A nanobody against a HicB-like antitoxin, mutant by mutant

The surface this nanobody covers is a patch of beta strands bordered by loops and a helix, with a mix of hydrophobic and acidic side chains. It belongs to a HicB-like antitoxin domain-containing protein from Pseudomonadota. Every structure and binding outcome here is a computational prediction, not a measurement.

Target sequence: MKYLIAIDPGTDDTAFGVVVPDLPGCFSAGDTVEEAIDNAHEAAKLWLETVIDDGGTVPSASPFSALQIKDDYKGWIWAVINVDLSDYPTKQSAY

Starting nanobody: EVQLLESGGGEVQPGGSLRLSCAASGFTLSSYFMSWYRQAPGKQREWVSTIFFSGNTFYAESVKGRFTISRDNAKNTLYLQMSSLRAEDTAVYYCARQPSFGGTPGLEGNAVWGQGTLVTVKP

In silico complex, binder last:
């Protein structure tokens, strides 16, 4: 599953922040762009695993043209992550 | 000790407004992504809003234009200003400190949660 991510470069004094626009509430951060992308991959994997455990629908990925027009991401860095869920077994919820 | 304490919930009429507060202790609020989540009876916990280190803010589509997340770093307090409230906004609202990442599990595995504050919008 491939998803676009938007990376907030912040300032020299802040960490990089990441939004996964097609996964509402899926965010990550990193001290470098590479770390932020790696953390976004892990956050997206957990987000999707939670949806699957809850019996929900995995969101479709939006094309870049649909996301690019949003002012929310002006000046941000775009990247693609590939989330592989083929090895994910059904897990018992811990509560 | 690390604590998040929500307040400001209550009963309100449709179209009304409430301001939720989340007092943070034991850590510096601006050093973390801070979020609001909500959980209605019988439903899964739903993301509402997040404020980034940079101060950039993001909202679930269902609340965009009606809710505003903000913070006061001097008071170490997170806010959610809710307006144009609807019956479907009825839920327990939770403040969450999102984890710092470095190879640990995602947001839910390492988040710190408050106790929640109930918002009831009367039909």

At the start, binder residues Phe33, Trp47, Thr50, Phe52 and Phe58 gather around the target's Phe27. In the binder's CDR2 loop, Ser54 and Asn56 hydrogen-bond to target Asp8, while Phe101 in CDR3 meets target Ser28 and Asn39. Each mutant is made from, and compared with, the best nanobody so far, called the parent.

Our calculations indicate that L107P, in CDR3, is neutral toward complex formation. The leucine only grazes target Leu46 and the proline makes no lasting contact, so there seems little to lose. The parent stays.

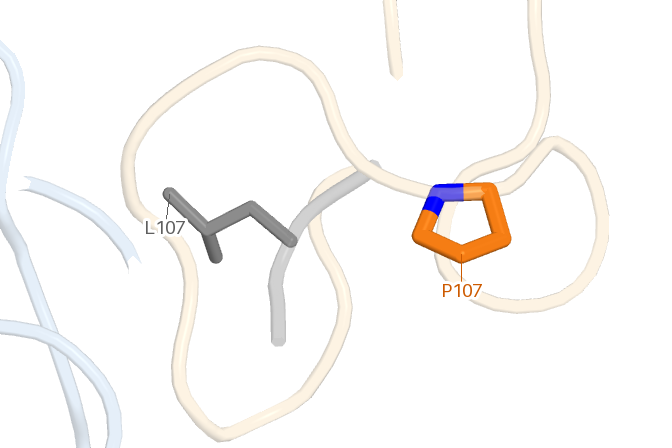
L107P, with the old side chain (gray) overlaid on the new (orange) and no target residue (blue in other close-ups) near enough to draw. Each close-up shows one of several predicted models, with close polar atoms joined by dashes; the text goes by what most predictions agree on, which may be fewer bonds.

Together, N56H in CDR2 and G103P in CDR3 are predicted to improve binding. His56 stays against target Trp76 but gives up the hydrogen bond to Asp8. Pro103 settles against the target helix at Asn39, Glu42 and Ala43, where glycine had no stable hold. A few nearby contacts shift, and binder Gly102 and Thr104 gain backbone hydrogen bonds to target Ala29 and Phe27. Proline may stiffen the loop into a strand-pairing shape, though the two mutations' effects cannot be separated. Both carry forward.

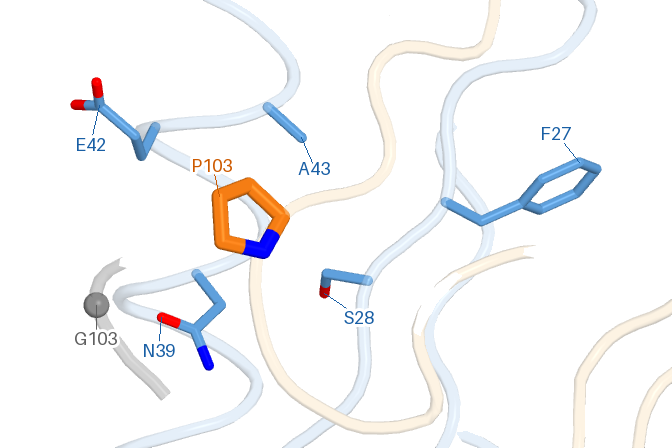
G103P, with the old binder overlaid, beside target Phe27, Asn39, Glu42 and Ala43.

The way I read the models, P105F in CDR3 is a non-event for binding. Phenylalanine touches target Leu46 and Trp47 as proline does, but misses Ala43, and binder Leu107 slips off target Thr50. The larger ring finds no new partner, and the parent keeps Pro105.

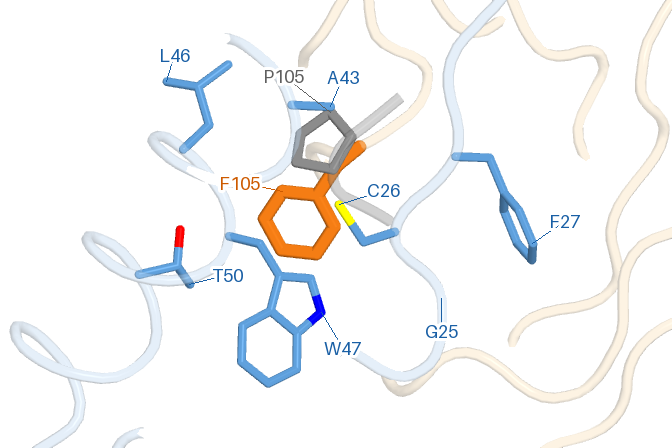
P105F near target Ala43, Leu46, Trp47 and Thr50.

Our calculations indicate that F33A, in CDR1, disfavors complex formation. The ring lies against target Phe27 and Ala29, and alanine holds neither. Binder Gly102 also loses its backbone bond and Pro103 loses part of its helix contact, suggesting that Phe33 helps seat CDR3. The mutation is dropped.

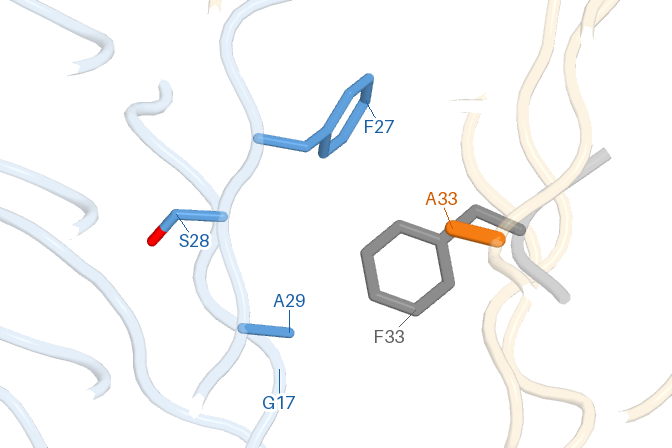
F33A beside target Gly17, Phe27, Ser28 and Ala29.

L107P, made on the current parent, has no predicted effect on binding. This time the leucine rests against target Trp47 and Thr50, and proline surrenders both. Those contacts apparently add little, and the parent is unchanged.

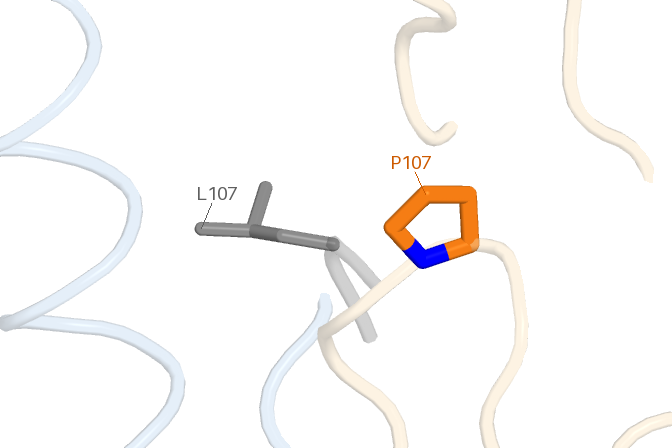
L107P, with the old binder overlaid and no target residue close enough to draw.

As I see the predictions, H56M is a loss for binding. Methionine keeps the contact with target Trp76 and adds Asp72, while binder Phe101 leaves target Asp31. A polar side chain may suit these acidic surroundings better, but the contacts give no clear answer. His56 stays.

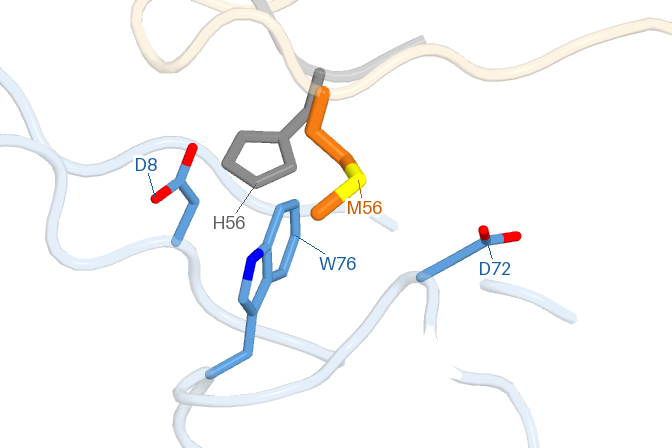
H56M among target Asp8, Asp72 and Trp76.

The calculations indicate that F58M, in CDR2, disfavors the complex. Phenylalanine spans target Val19, Phe27, Tyr73 and Trp76. Methionine keeps the last two and picks up Asp72, but lets go of Val19 and Phe27. A broad, flat ring probably fills this hydrophobic site better, and the parent retains it.

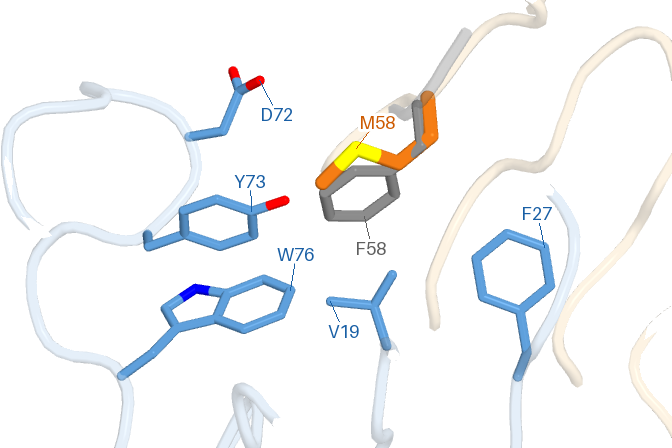
F58M amid target Val19, Phe27, Tyr73 and Trp76.

T50W, in CDR2, is predicted to weaken binding severely. The small threonine tucks against target Phe27, whereas the tryptophan mutant cannot be placed reliably on the target. With several binder rings already around Phe27, there is probably no room for another. Thr50 stays.

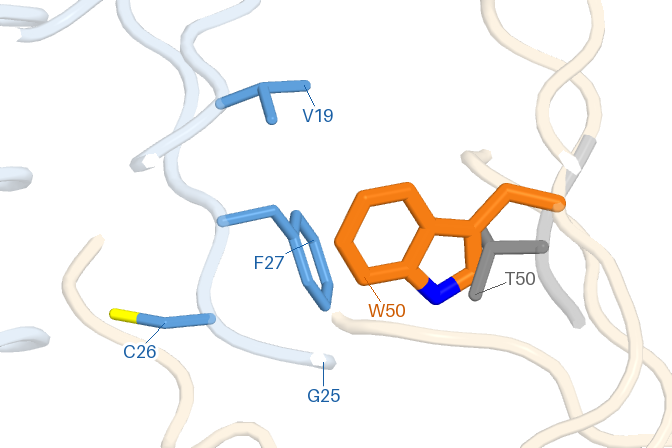
T50W near target Val19, Gly25, Cys26 and Phe27.

To my eye, F101R is a predicted gain for binding. Phenylalanine sits against target Gly30, Asp31 and Glu35, an acidic setting for an oily ring. Arginine keeps Gly30 and Asp31, reaches Ala15 and forms a salt bridge with Asp31, so it appears to supply both packing and a matching charge. Binder Phe33 and Phe53 also regain target Ser28 and Ala29, respectively. This mutant becomes the parent.

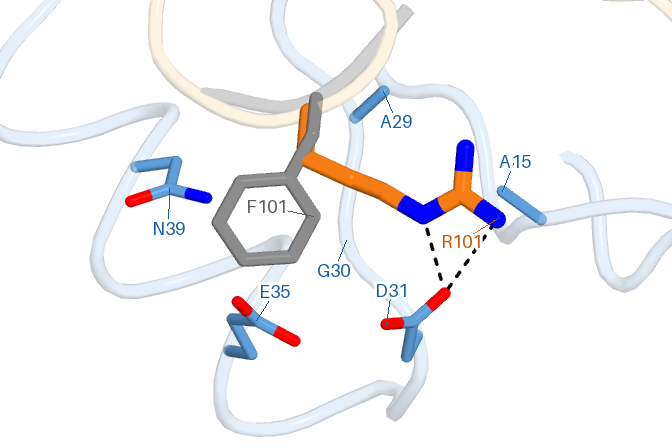
F101R beside target Ala15, Gly30, Asp31 and Glu35.

Our calculations indicate that H56N with R101K disfavors complex formation. In this parent His56 hydrogen-bonds to target Asp8 and touches Trp76, and asparagine does the same. Lysine forms salt bridges with target Asp31 and Glu35 but lacks arginine's packing, and binder Phe33 loses target Gly17. Charge alone may not be enough at 101, although either mutation could be responsible. Neither is kept.

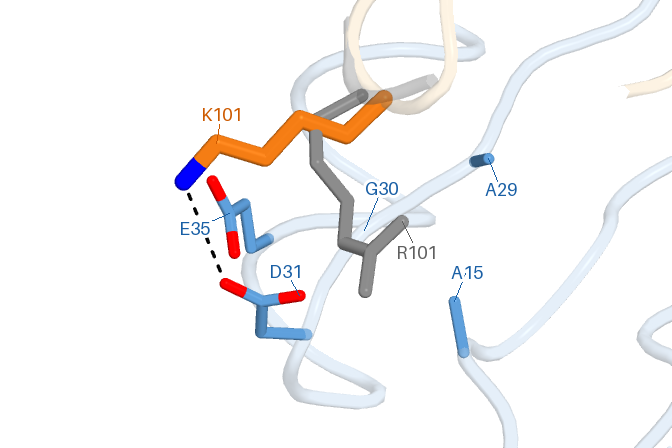
R101K beside target Ala15, Gly30, Asp31 and Glu35.

F52R, in CDR2, is expected to weaken binding sharply. Phenylalanine lies across the target's strands at Asp8, Gly17, Val18 and Phe27, and also meets Trp76. With arginine, no dependable bound arrangement emerges. Burying a charge on this largely nonpolar floor is probably too costly, even with Asp8 nearby. Phe52 remains.

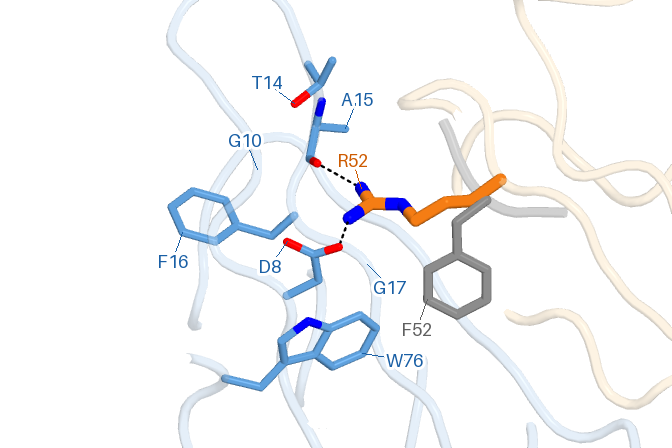
F52R near target Asp8, Ala15, Gly17 and Trp76.

The way I read the models, F58M on the Arg101 parent is again a loss for binding. Methionine now holds target Val19, and binder Lys64 gains a salt bridge to target Asp72, but the contact with target Phe27 still goes. That shared loss hints that reaching Phe27 is part of the ring's value. The parent stands.

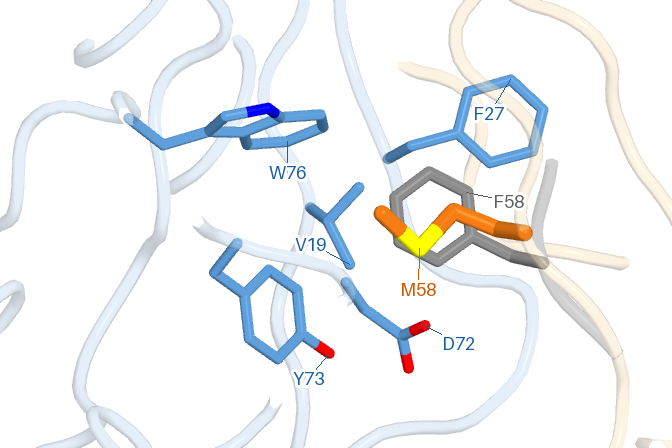
F58M amid target Val19, Phe27, Asp72, Tyr73 and Trp76.

The calculations indicate that S54R is neutral toward complex formation. Serine's hydrogen bond to target Asp8 becomes a salt bridge, and arginine also touches Gly10, but binder Phe52 loses its own contact with Asp8. The trade seems to even out, so Ser54 stays.

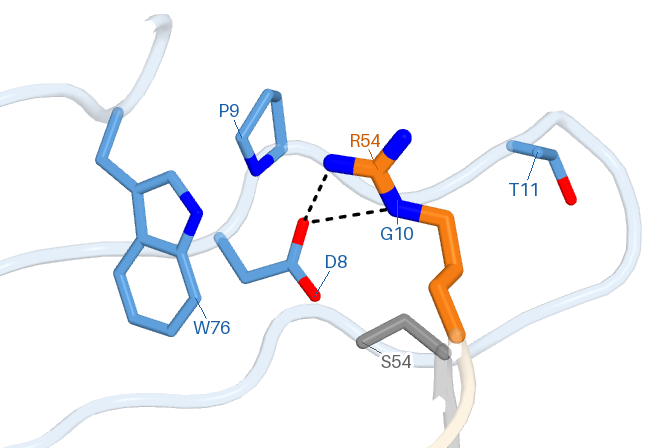
S54R near target Asp8, Gly10 and Trp76.

G102Y is predicted to weaken binding greatly. Glycine's backbone bond to target Ala29 disappears, and tyrosine merely brushes Asn39. Its neighbors suffer too: Arg101 loses target Ala15 and Gly30, and Pro103 loses target Glu42. The loop likely runs too close to the strand here to fit a bulky side chain. Gly102 is retained.

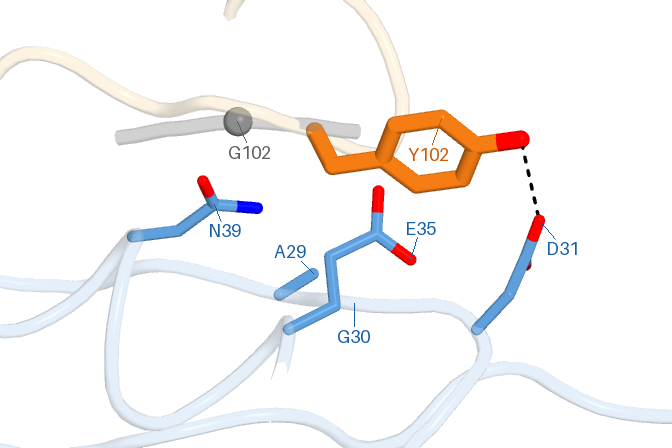
G102Y beside target Ala29, Gly30 and Asn39.

As I see it, T104F in CDR3 is a large predicted gain for binding. Phenylalanine preserves the backbone bond to target Phe27 and extends threonine's packing from Phe27 alone to Ser28 and Ala29. Binder Phe33 cedes those two residues, and His56 gains target Asp72. The ring plausibly covers the paired strand more fully and shields its hydrogen bonds from water. This is the new parent.

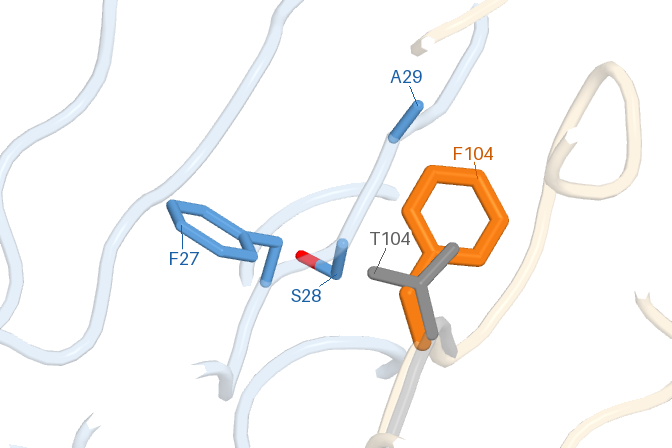
T104F along target Phe27, Ser28 and Ala29.

Our calculations indicate that R101N disfavors complex formation. Asparagine hydrogen-bonds to target Asp31, Glu35 and Asn39, but forfeits the salt bridge and the packing along Ala15, Ala29, Gly30 and Asp31. Alongside phenylalanine and lysine, it suggests that this site prefers charge and packing together. Arg101 stays.

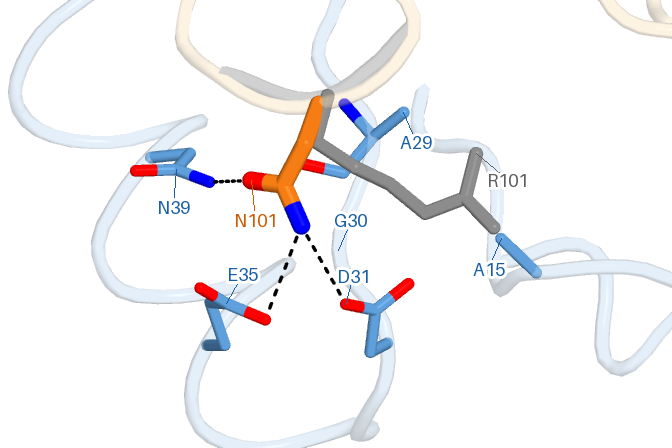
R101N near target Ala15, Asp31, Glu35 and Asn39.

F58I is predicted to weaken binding drastically. Isoleucine holds target Val19 and Phe27 but loses Asp71, Tyr73 and Trp76. A new salt bridge from binder Lys64 and a backbone bond from binder Gly106 do not compensate. Methionine keeps the loop side of this site and isoleucine the strand side, so phenylalanine's advantage is probably that it fully bridges both. The parent keeps Phe58.

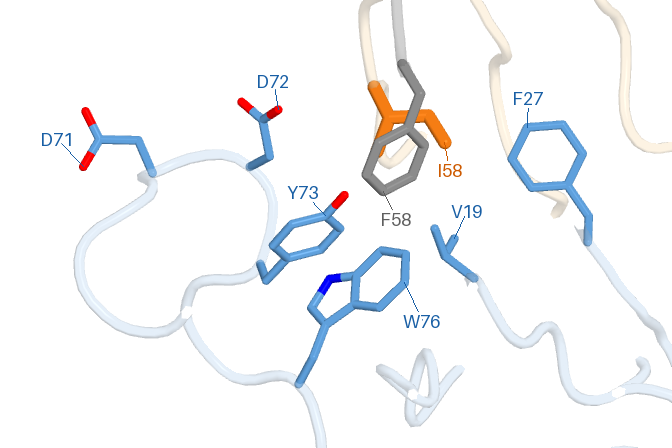
F58I amid target Val19, Phe27, Asp71, Tyr73 and Trp76.

The best design of the series carries N56H, F101R, G103P and T104F, and is predicted to bind far better than the start.

Final nanobody: EVQLLESGGGEVQPGGSLRLSCAASGFTLSSYFMSWYRQAPGKQREWVSTIFFSGHTFYAESVKGRFTISRDNAKNTLYLQMSSLRAEDTAVYYCARQPSRGPFPGLEGNAVWGQGTLVTVKP

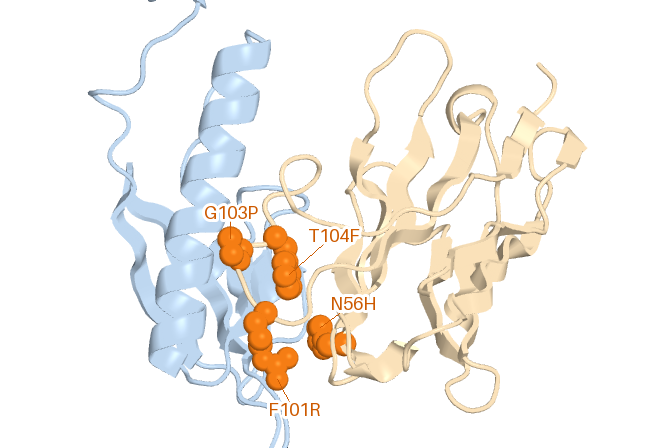
The final complex, with the target pale blue, the binder pale orange and the side chains that differ from the start as orange spheres.

The predictions favor a binder that surrounds the target's Phe27 with aromatic rings. On the binder, Phe52 covers the target's strands, Phe58 links them to the Tyr73 and Trp76 loop, and Phe33 appears to support CDR3. Among these rings, small Thr50 is preferred to tryptophan, and nearby His56 is preferred to methionine.

In CDR3, they favor a backbone that pairs with the target strand from Phe27 to Ala29. That arrangement has glycine at binder position 102, proline against the helix at 103, a ring over the strand at 104, and arginine at 101 to pack closely while meeting the charge of target Asp31. Binder positions 54, 105 and 107 tolerate the mutations tried without gaining from them. The models argue against bulk at 50 or 102, a charge at 52, and giving up the rings at 33 or 58.